Substitutions in a minibinder against the NikR nickel-binding domain

The target is a Bacteroidota protein containing the C-terminal nickel-binding domain of the transcription factor NikR.

Target sequence: MEKKLGAILIVVQDRSAVLKLQEILTKYASIIKSRQGINMQDEGYSVITLVVQGDNDTLNALTGKLGRISGLQAKIISLNIKKEEI

Starting binder sequence: SNVEILKAYLWPDGPGEYVAMLHAKAPPDTDKEEILEAAREKVIEKYGEEVEIDYDHEYPDAPFQDEDDPNIFYVVIFAKKR

Modelled complex:
């Protein structure tokens, strides 16, 4: 089974998006390897960074759901991590 | 209680701030406050030496029922470093 490694930058500009974002992230919690959040309250937004690893369909489902949320922006960078041949 | 906590995760959410994310199983019509209390008990049991629950957080700690499996709930609990 091939797994993808992804890094996701999320900027929450509208606080109304927070509940839907948290629901989605909690549903996909098993593929989250690292999460960091910073509340940029003086700037009017929040930032969440994720390192995720999972099969291609699961990562695509997560990124697709994030992309449909109004009030936030999400960008993903992903790599196919393959085992070296023996 | 008919609430079972299946998984729990704790992540940093800012300087001195944390978020716990939990999967719970319960009958579909279970009172959401009962699910939330079970999740809070799990967070305290598992992480209570490191964090304390932030009951004053702006976002309510409401359980979210899974759209496909009505017995599955997702719970988000905000916490602060002790």
């Amino acid at each position: 089974m091939e797994k993808k490694l992804g890094a996701i930058l999320i900027v929450v500009q509208d606080r109304s998006a927070v509940l839907k974002l948290q629901e989605i992230l909690t549903k996909y919690a098993s593929i989250i390897k690292s999460r960091q959040g910073i509340n940029m309250q003086d700037e009017g937004y929040s930032v969440i960074t994720l390192v995720v690893q999972g099969d291609n369909d699961t990562l695509n489902a997560l990124t697709g759901k994030l992309g449909r949320i109004s009030g936030l922006q999400a960008k993903i960078i992903s790599l196919n991590i393959k085992k070296e041949e023996i | 209680s008919n609430v079972e906590i299946l998984k729990a995760y704790l992540w940093p959410d800012g300087p001195g701030e944390y978020v716990a994310m939990l999967h719970a199983k319960a009958p579909p019509d279970t009172d959401k406050e009962e699910i939330l209390e079970a999740a809070r008990e799990k967070v305290i049991e598992k992480y209570g030496e490191e964090v304390e629950i932030d009951y004053d957080h702006e976002y309510p700690d409401a359980p979210f029922q899974d759209e496909d499996d009505p017995n599955i709930f997702y719970v988000v609990i905000f916490a602060k470093k002790r």

All structures and binding outcomes here are computed predictions, with no experiment behind them.

The first candidate, H23N+D68V, is a predicted loss for binding. In the starting binder, His23 on strand 2 hydrogen bonds to the backbone of target Thr26, while loop residue Asp68 only grazes target Lys27. The candidate has no reliable placement on the target. The shorter asparagine may fail to reach the backbone, although valine could also disturb the loop. The starting design remains the parent sequence.

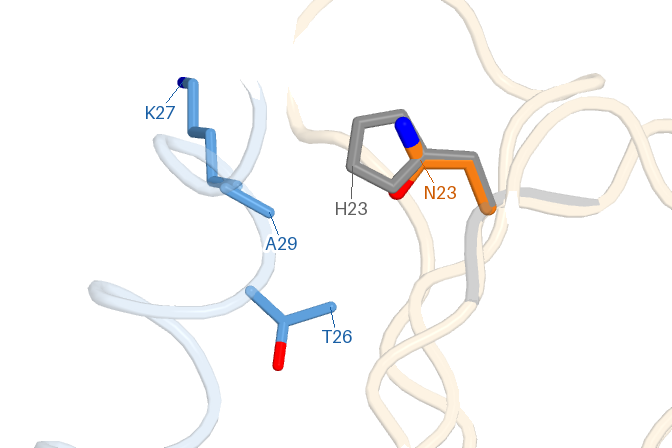
H23N overlaid on the parent pose near target Thr26, Lys27 and Ala29, with the old side chain gray, the new one orange and target residues blue. Only one of the repeated predictions is pictured each time, with dashes for its possible hydrogen bonds; some don't hold up in repeat predictions, and the text doesn't count them.

With W11Q+Y74H, predicted binding worsens. The binder's Trp11, on strand 1, covers target residues Ile32 through Arg35, and its Tyr74, on strand 5, rests against target Thr26 and Lys27. Both replacements are smaller and more polar, so lost packing may explain why no dependable complex emerges. Neither is kept.

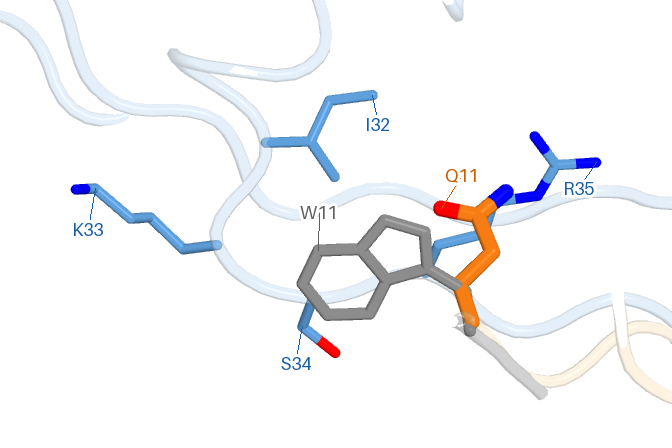
W11Q overlaid on the parent pose beside target Ile32, Lys33, Ser34 and Arg35.

In this model, W11D+D13I+F64K appears to leave the binder worse at binding, and its position becomes uncertain. Besides the Trp11 ring, the binder gives up the salt bridge from Asp13 to target Arg35 and the packing of Phe64, on strand 4, against target Leu19 and Glu23. Charged groups are probably poor replacements for these rings, but the three effects cannot be separated. The parent sequence stands.

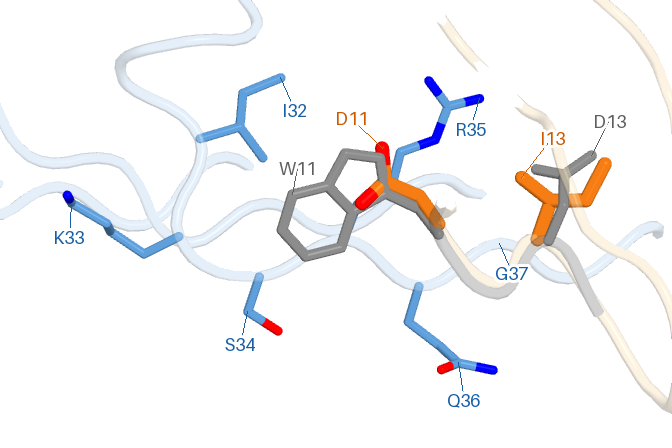
W11D and D13I overlaid on the parent pose along target Ile32 through Gly37.

G14N+M21Y is predicted to bind better than the parent sequence. On binder strand 2, Met21 lies against Leu25, Thr26 and Ala29 of the target helix. Tyr21 preserves that packing, extends it to target Arg35, and hydrogen bonds to target Gln22 and Arg35, linking the helix to the neighboring strand. The backbone of binder Pro12 also gains a hydrogen bond to Arg35.

On binder strand 1, Asn14 trades the backbone pairing of Gly14 with target Gly37 for contact with target Asn39, including a hydrogen bond to its backbone. Either substitution could contribute, and both enter the parent sequence.

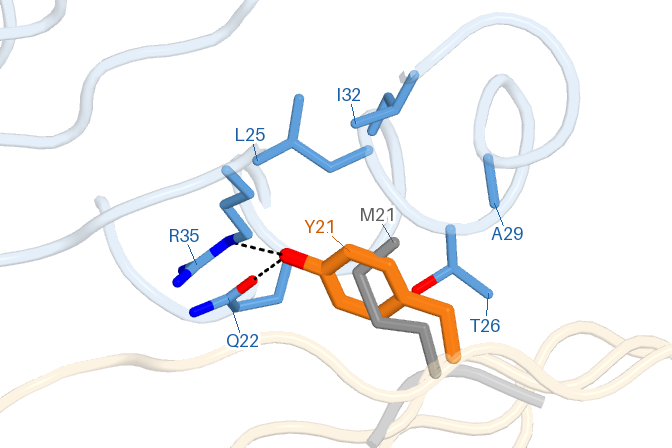
M21Y among target Gln22, Leu25, Thr26, Ala29, Ile32 and Arg35.

Y21E amounts to a large loss in predicted binding. Glutamate might in principle pair with target Arg35, but the model finds no convincing complex. A flexible, charged chain probably cannot replace a ring lying against target Leu25 and Ala29. The binder keeps Tyr21.

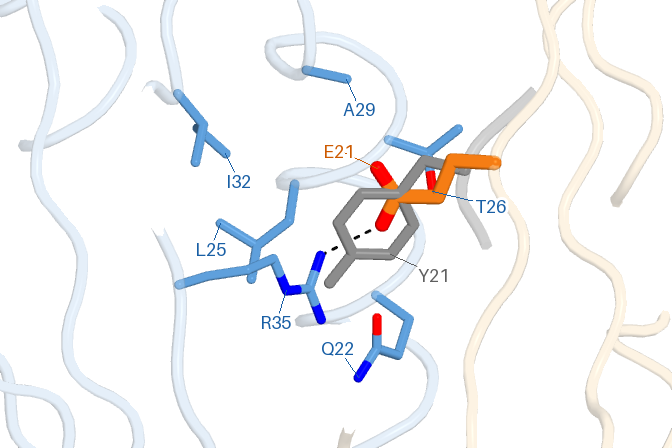
Y21E with target Gln22, Leu25, Thr26, Ala29, Ile32 and Arg35.

For F64R+D66P, computed binding worsens sharply and the binder's placement is unresolved. In the current parent, Phe64 leans on target Glu23, and loop residue Asp66 only brushes target Lys27. Arginine offers a charge complementary to Glu23 but removes the phenyl ring, while proline restricts the loop backbone. Either could be responsible, and both are discarded.

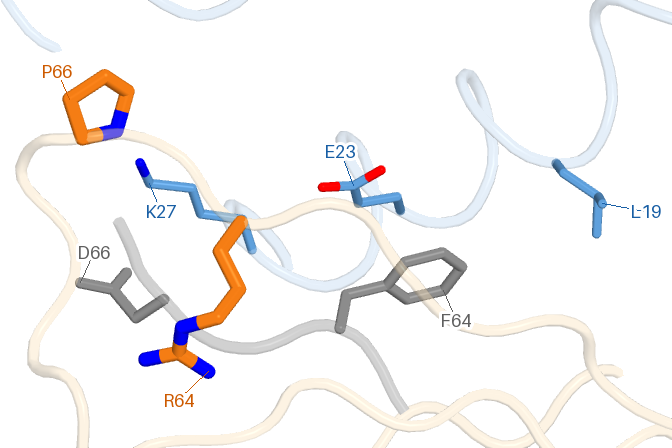
F64R and D66P overlaid on the parent pose near target Leu19, Glu23 and Lys27.

Y21D+H23L appears to leave the modelled binder much worse at binding, without a trustworthy pose. Aspartate brings charge to the partly nonpolar site of binder Tyr21, with even less reach than glutamate. Leucine cannot reproduce the side-chain hydrogen bond from binder His23 to the backbone of target Thr26. The parent sequence is unchanged.

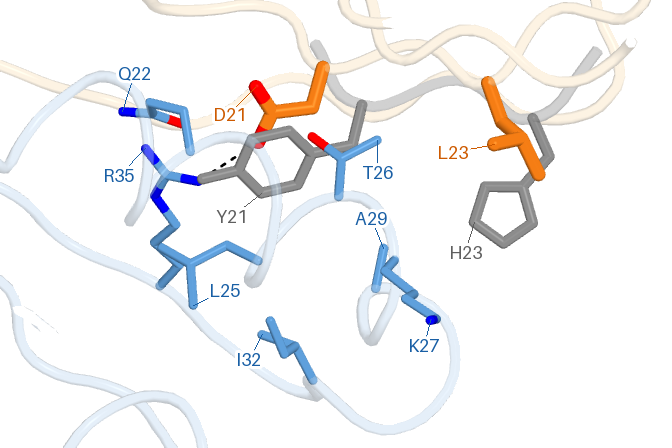
Y21D and H23L near target Gln22, Leu25, Thr26, Lys27, Ala29 and Arg35.

Y9Q+H23F is likely, by prediction, a far poorer binder than the parent sequence. Tyr9 on binder strand 1 covers target Ala29 and Ser30, small residues that leave room for a broad ring. Glutamine removes that ring, and phenylalanine at 23 lacks the nitrogens with which histidine hydrogen bonds. No clear binding arrangement remains, and the pair is dropped.

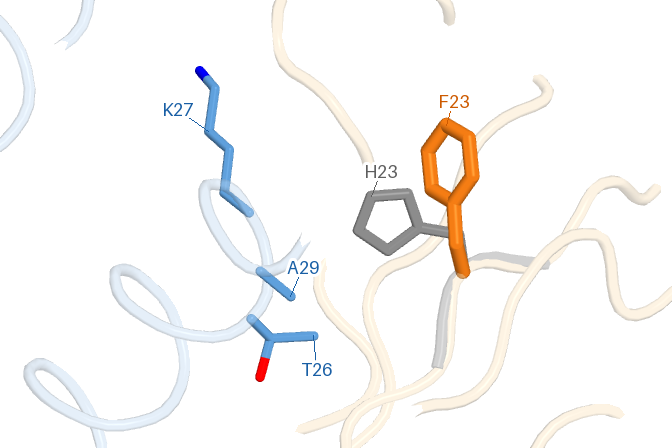
H23F overlaid on the parent pose beside target Thr26, Lys27 and Ala29.

Y9F+Y21L+H23K also counts as a large predicted loss, with no settled complex. Binder position 9 keeps a ring, but leucine at 21 cannot hydrogen bond to target Gln22 or Arg35, and a flexible lysine replaces the histidine at target Thr26. The result therefore says little about Phe9 alone. None of the three is retained.

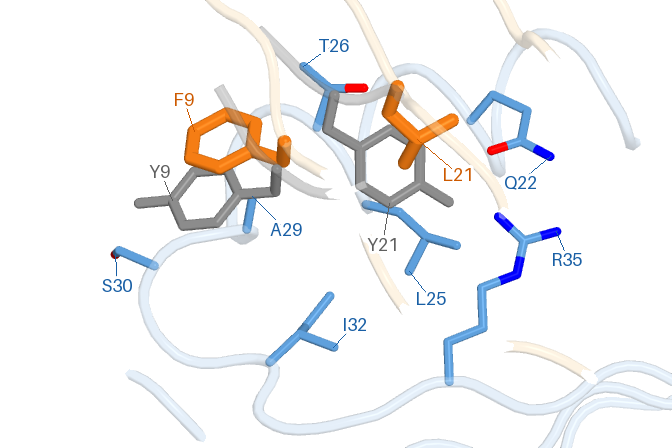
Y21L and Y9F near target Gln22, Leu25, Thr26, Ala29, Ser30 and Arg35.

With Y9R+N14Q+V75I, predicted binding worsens, although the binder still docks. Arg9 leaves the tyrosine's site on target Ala29 and Ser30 and only skims target Ile32 and Lys33. Gln14 still contacts target Asn39 but loses the hydrogen bond to its backbone, perhaps because it is too long. Ile75, like the valine, hardly meets target Thr26. Elsewhere, binder Tyr59 gains contact with target Gln22 and loses its hydrogen bond to target Arg15. The parent sequence stays.

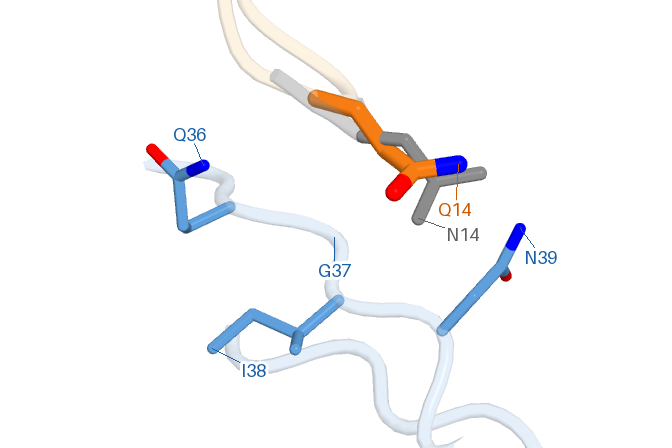
N14Q beside target Gln36, Gly37, Ile38 and Asn39.

In the model, Y21F leaves the binder much worse at binding, with no reliable pose. This substitution is especially informative because it removes only the hydroxyl, the group able to hydrogen bond to target Gln22 and Arg35. The ring alone seems insufficient, so Tyr21 is retained.

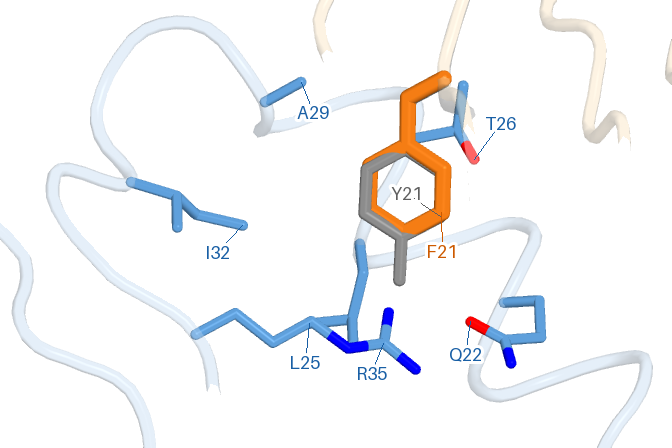
Y21F among target Gln22, Leu25, Thr26, Ala29, Ile32 and Arg35.

Y9G+Y74R is expected to bind far more poorly than the parent sequence, and its orientation is uncertain. Glycine strips away the side chain covering target Ala29 and Ser30 and may loosen binder strand 1. Arginine replaces the ring against target Thr26 and Lys27, where its positive charge could repel the lysine. Both tyrosines stay.

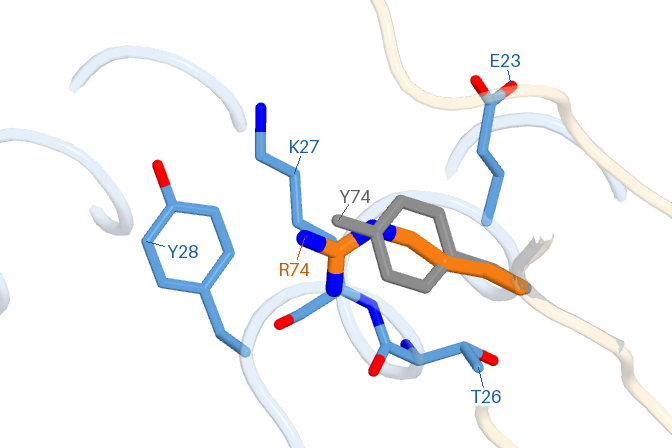
Y74R overlaid on the parent pose near target Glu23, Thr26, Lys27 and Tyr28.

F64Y+Y74E registers as a large loss for predicted binding, again without a dependable complex. The first substitution adds a hydroxyl to the ring beside target Glu23, and the second puts an acid beside target Lys27. As earlier with histidine and arginine, losing the packing of binder Tyr74 may be the difficulty, although it is never tested alone. The pair is rejected.

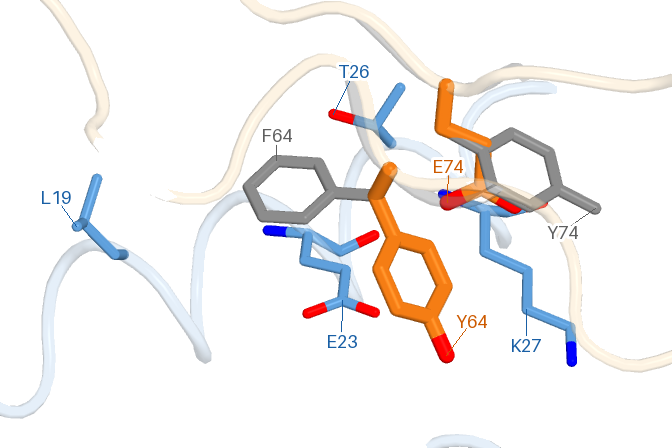
Y74E and F64Y overlaid on the parent pose near target Leu19, Glu23, Thr26 and Lys27.

With W11F, predicted binding improves. The binder's tryptophan spans target Ile32, Lys33, Ser34 and Arg35, whereas phenylalanine contacts only Ile32 and Arg35. Binder Asn14 also loses its packing against target Asn39. These reduced contacts do not explain the gain, though the smaller ring may fit more comfortably. Phe11 joins the parent sequence.

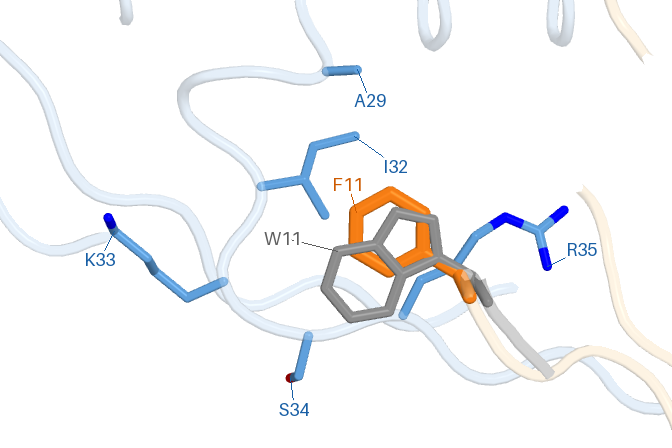
W11F beside target Ala29, Ile32, Lys33, Ser34 and Arg35.

On this new parent, Y21L appears to make the modelled binder worse at binding. Leucine still touches target Thr26 and Ala29, but the tyrosine's contacts with target Gln22, Leu25 and Arg35 disappear, hydrogen bonds included. Arg35 also loses its backbone hydrogen bond from binder Pro12 and its salt bridge with binder Asp13. This suggests that Tyr21, which is kept, helps position the arginine for other partners.

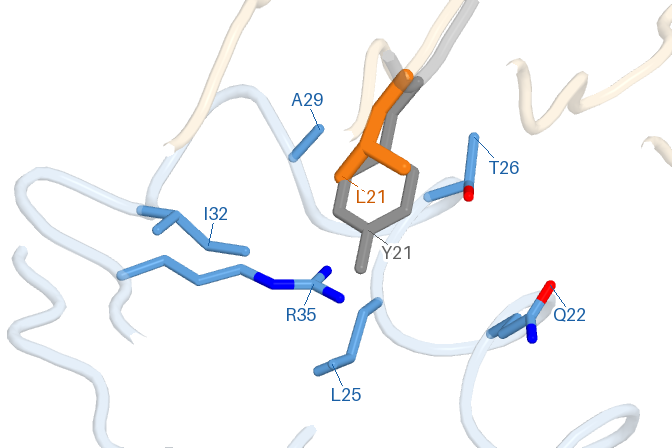
Y21L among target Gln22, Leu25, Thr26, Ala29, Ile32 and Arg35.

D13E+A62E+F78Y is predicted to be a better binder than the parent sequence. Binder Asp13 has a salt bridge to target Arg35 and a backbone hydrogen bond to target Gln36. Glu13 instead pairs backbone to backbone with target Gly37, and neighboring Pro12 now rests against Gln36.

On binder strand 5, Phe78 scarcely reaches target Gln22, but the added hydroxyl lets Tyr78 hydrogen bond to it. Position 62, on strand 4, makes no lasting target contact as either residue. The new hydrogen bonds plausibly help, though no substitution is isolated. All three are carried forward.

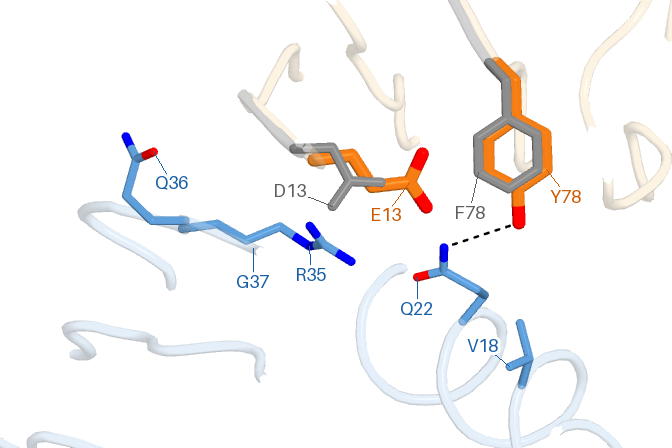
D13E and F78Y with target Val18, Gln22, Arg35, Gln36 and Gly37.

F11I+Y21F+E67Q is a large predicted loss, leaving the binder without a credible placement. Isoleucine removes the ring against target Ile32 and Arg35, while binder loop residue Glu67 has no persistent target contact to lose. Removing the Tyr21 hydroxyl is very damaging alone in an earlier parent and may suffice here. The parent sequence stands.

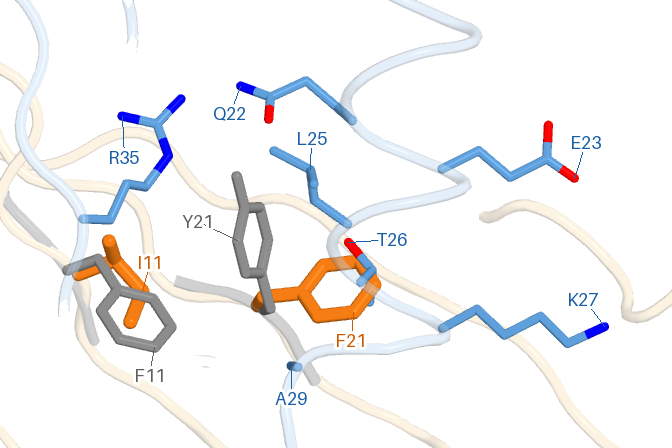
Y21F and F11I overlaid on the parent pose near target Gln22, Leu25, Thr26, Ala29 and Arg35.

For Y9L+E62S+Y78E, computed binding worsens greatly. Binder Leu9 reaches target Ala29 but no longer Ser30, Glu78 loses the tyrosine's hydrogen bond to target Gln22, and Ser62 remains without a steady partner. Binder Tyr59 also loses contact with target Val18. Other binder residues take up vacated sites: Lys7 meets target Ser30, and Glu13 hydrogen bonds to Gln22 and forms a salt bridge with Arg35. These additions apparently do not compensate, and the candidate is set aside.

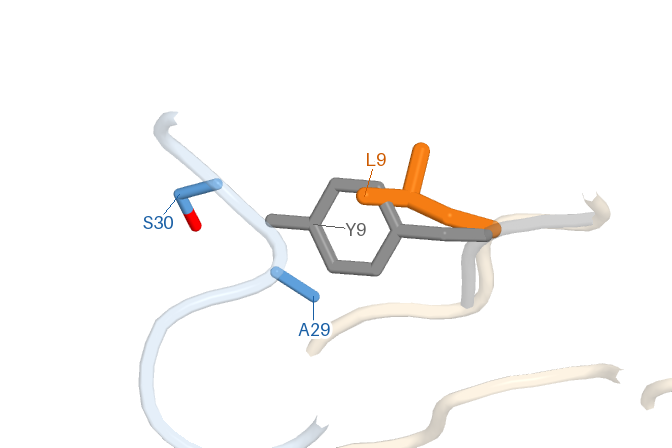
Y9L beside target Ala29 and Ser30.

In this model, F73W leaves the binder much worse at binding. Neither ring, on binder strand 5, makes sustained target contact. Nevertheless, binder His23 loses its packing against target Thr26 and binder Phe64 loses target Leu19, while binder Glu67 gains a salt bridge with target Lys27. The bulkier ring may shift the binder's own structure, though the contacts do not establish this. Phe73 stays.

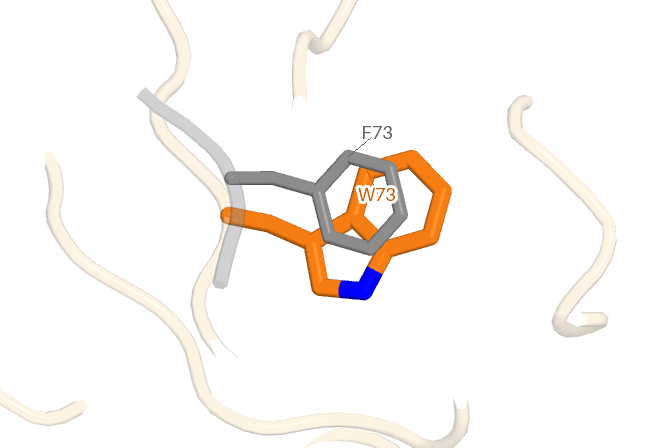
F73W, with no target residue close enough to be drawn.

The best design carries W11F+D13E+G14N+M21Y+A62E+F78Y. It is predicted to bind far better than the starting design, and its interface is modelled with confidence.

Final binder sequence: SNVEILKAYLFPENPGEYVAYLHAKAPPDTDKEEILEAAREKVIEKYGEEVEIDYDHEYPDEPFQDEDDPNIFYVVIYAKKR

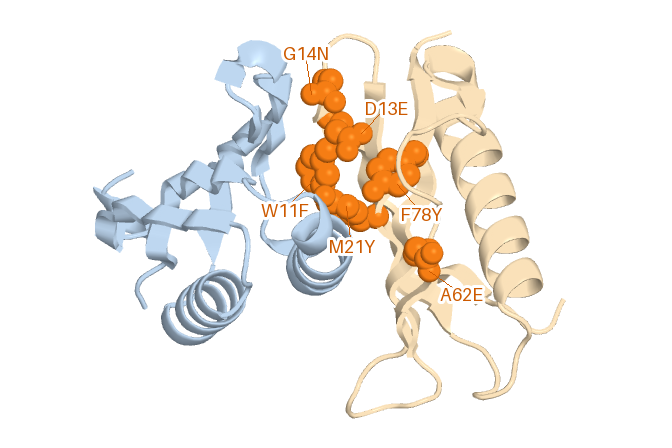
The final complex, with the target pale blue, the binder pale orange and side chains that differ from the start as orange spheres.

The predictions favor a binder that engages both the target helix and the adjacent strand. The clearest preference is tyrosine at binder position 21, with its ring against target Leu25, Thr26 and Ala29 and hydrogen bonds to target Gln22 and Arg35. Along the target strand, phenylalanine suits binder position 11 better than tryptophan. Binder Pro12, Glu13 and Asn14 supply hydrogen bonds from target Arg35 to Asn39, each involving backbone atoms, and binder Val19 rests on Arg35.

Along the helix, the favored design places aromatic side chains at binder positions 9, 59, 64 and 74, covering target Ala29 and Ser30, Val18, Leu19 and Glu23, and Thr26 and Lys27, respectively. Binder His23 hydrogen bonds to the Thr26 backbone, binder Val76 and Tyr78 meet Gln22, and binder Glu58 pairs with target Arg15. Support for these choices is less direct, since they are changed only in combination or not at all.

The predictions argue against removing the hydroxyl at binder position 21, exchanging interface rings for charged or small residues, and enlarging Phe73 to tryptophan. A possible new salt bridge appears to be a poor trade for well-fitted aromatic packing on this surface.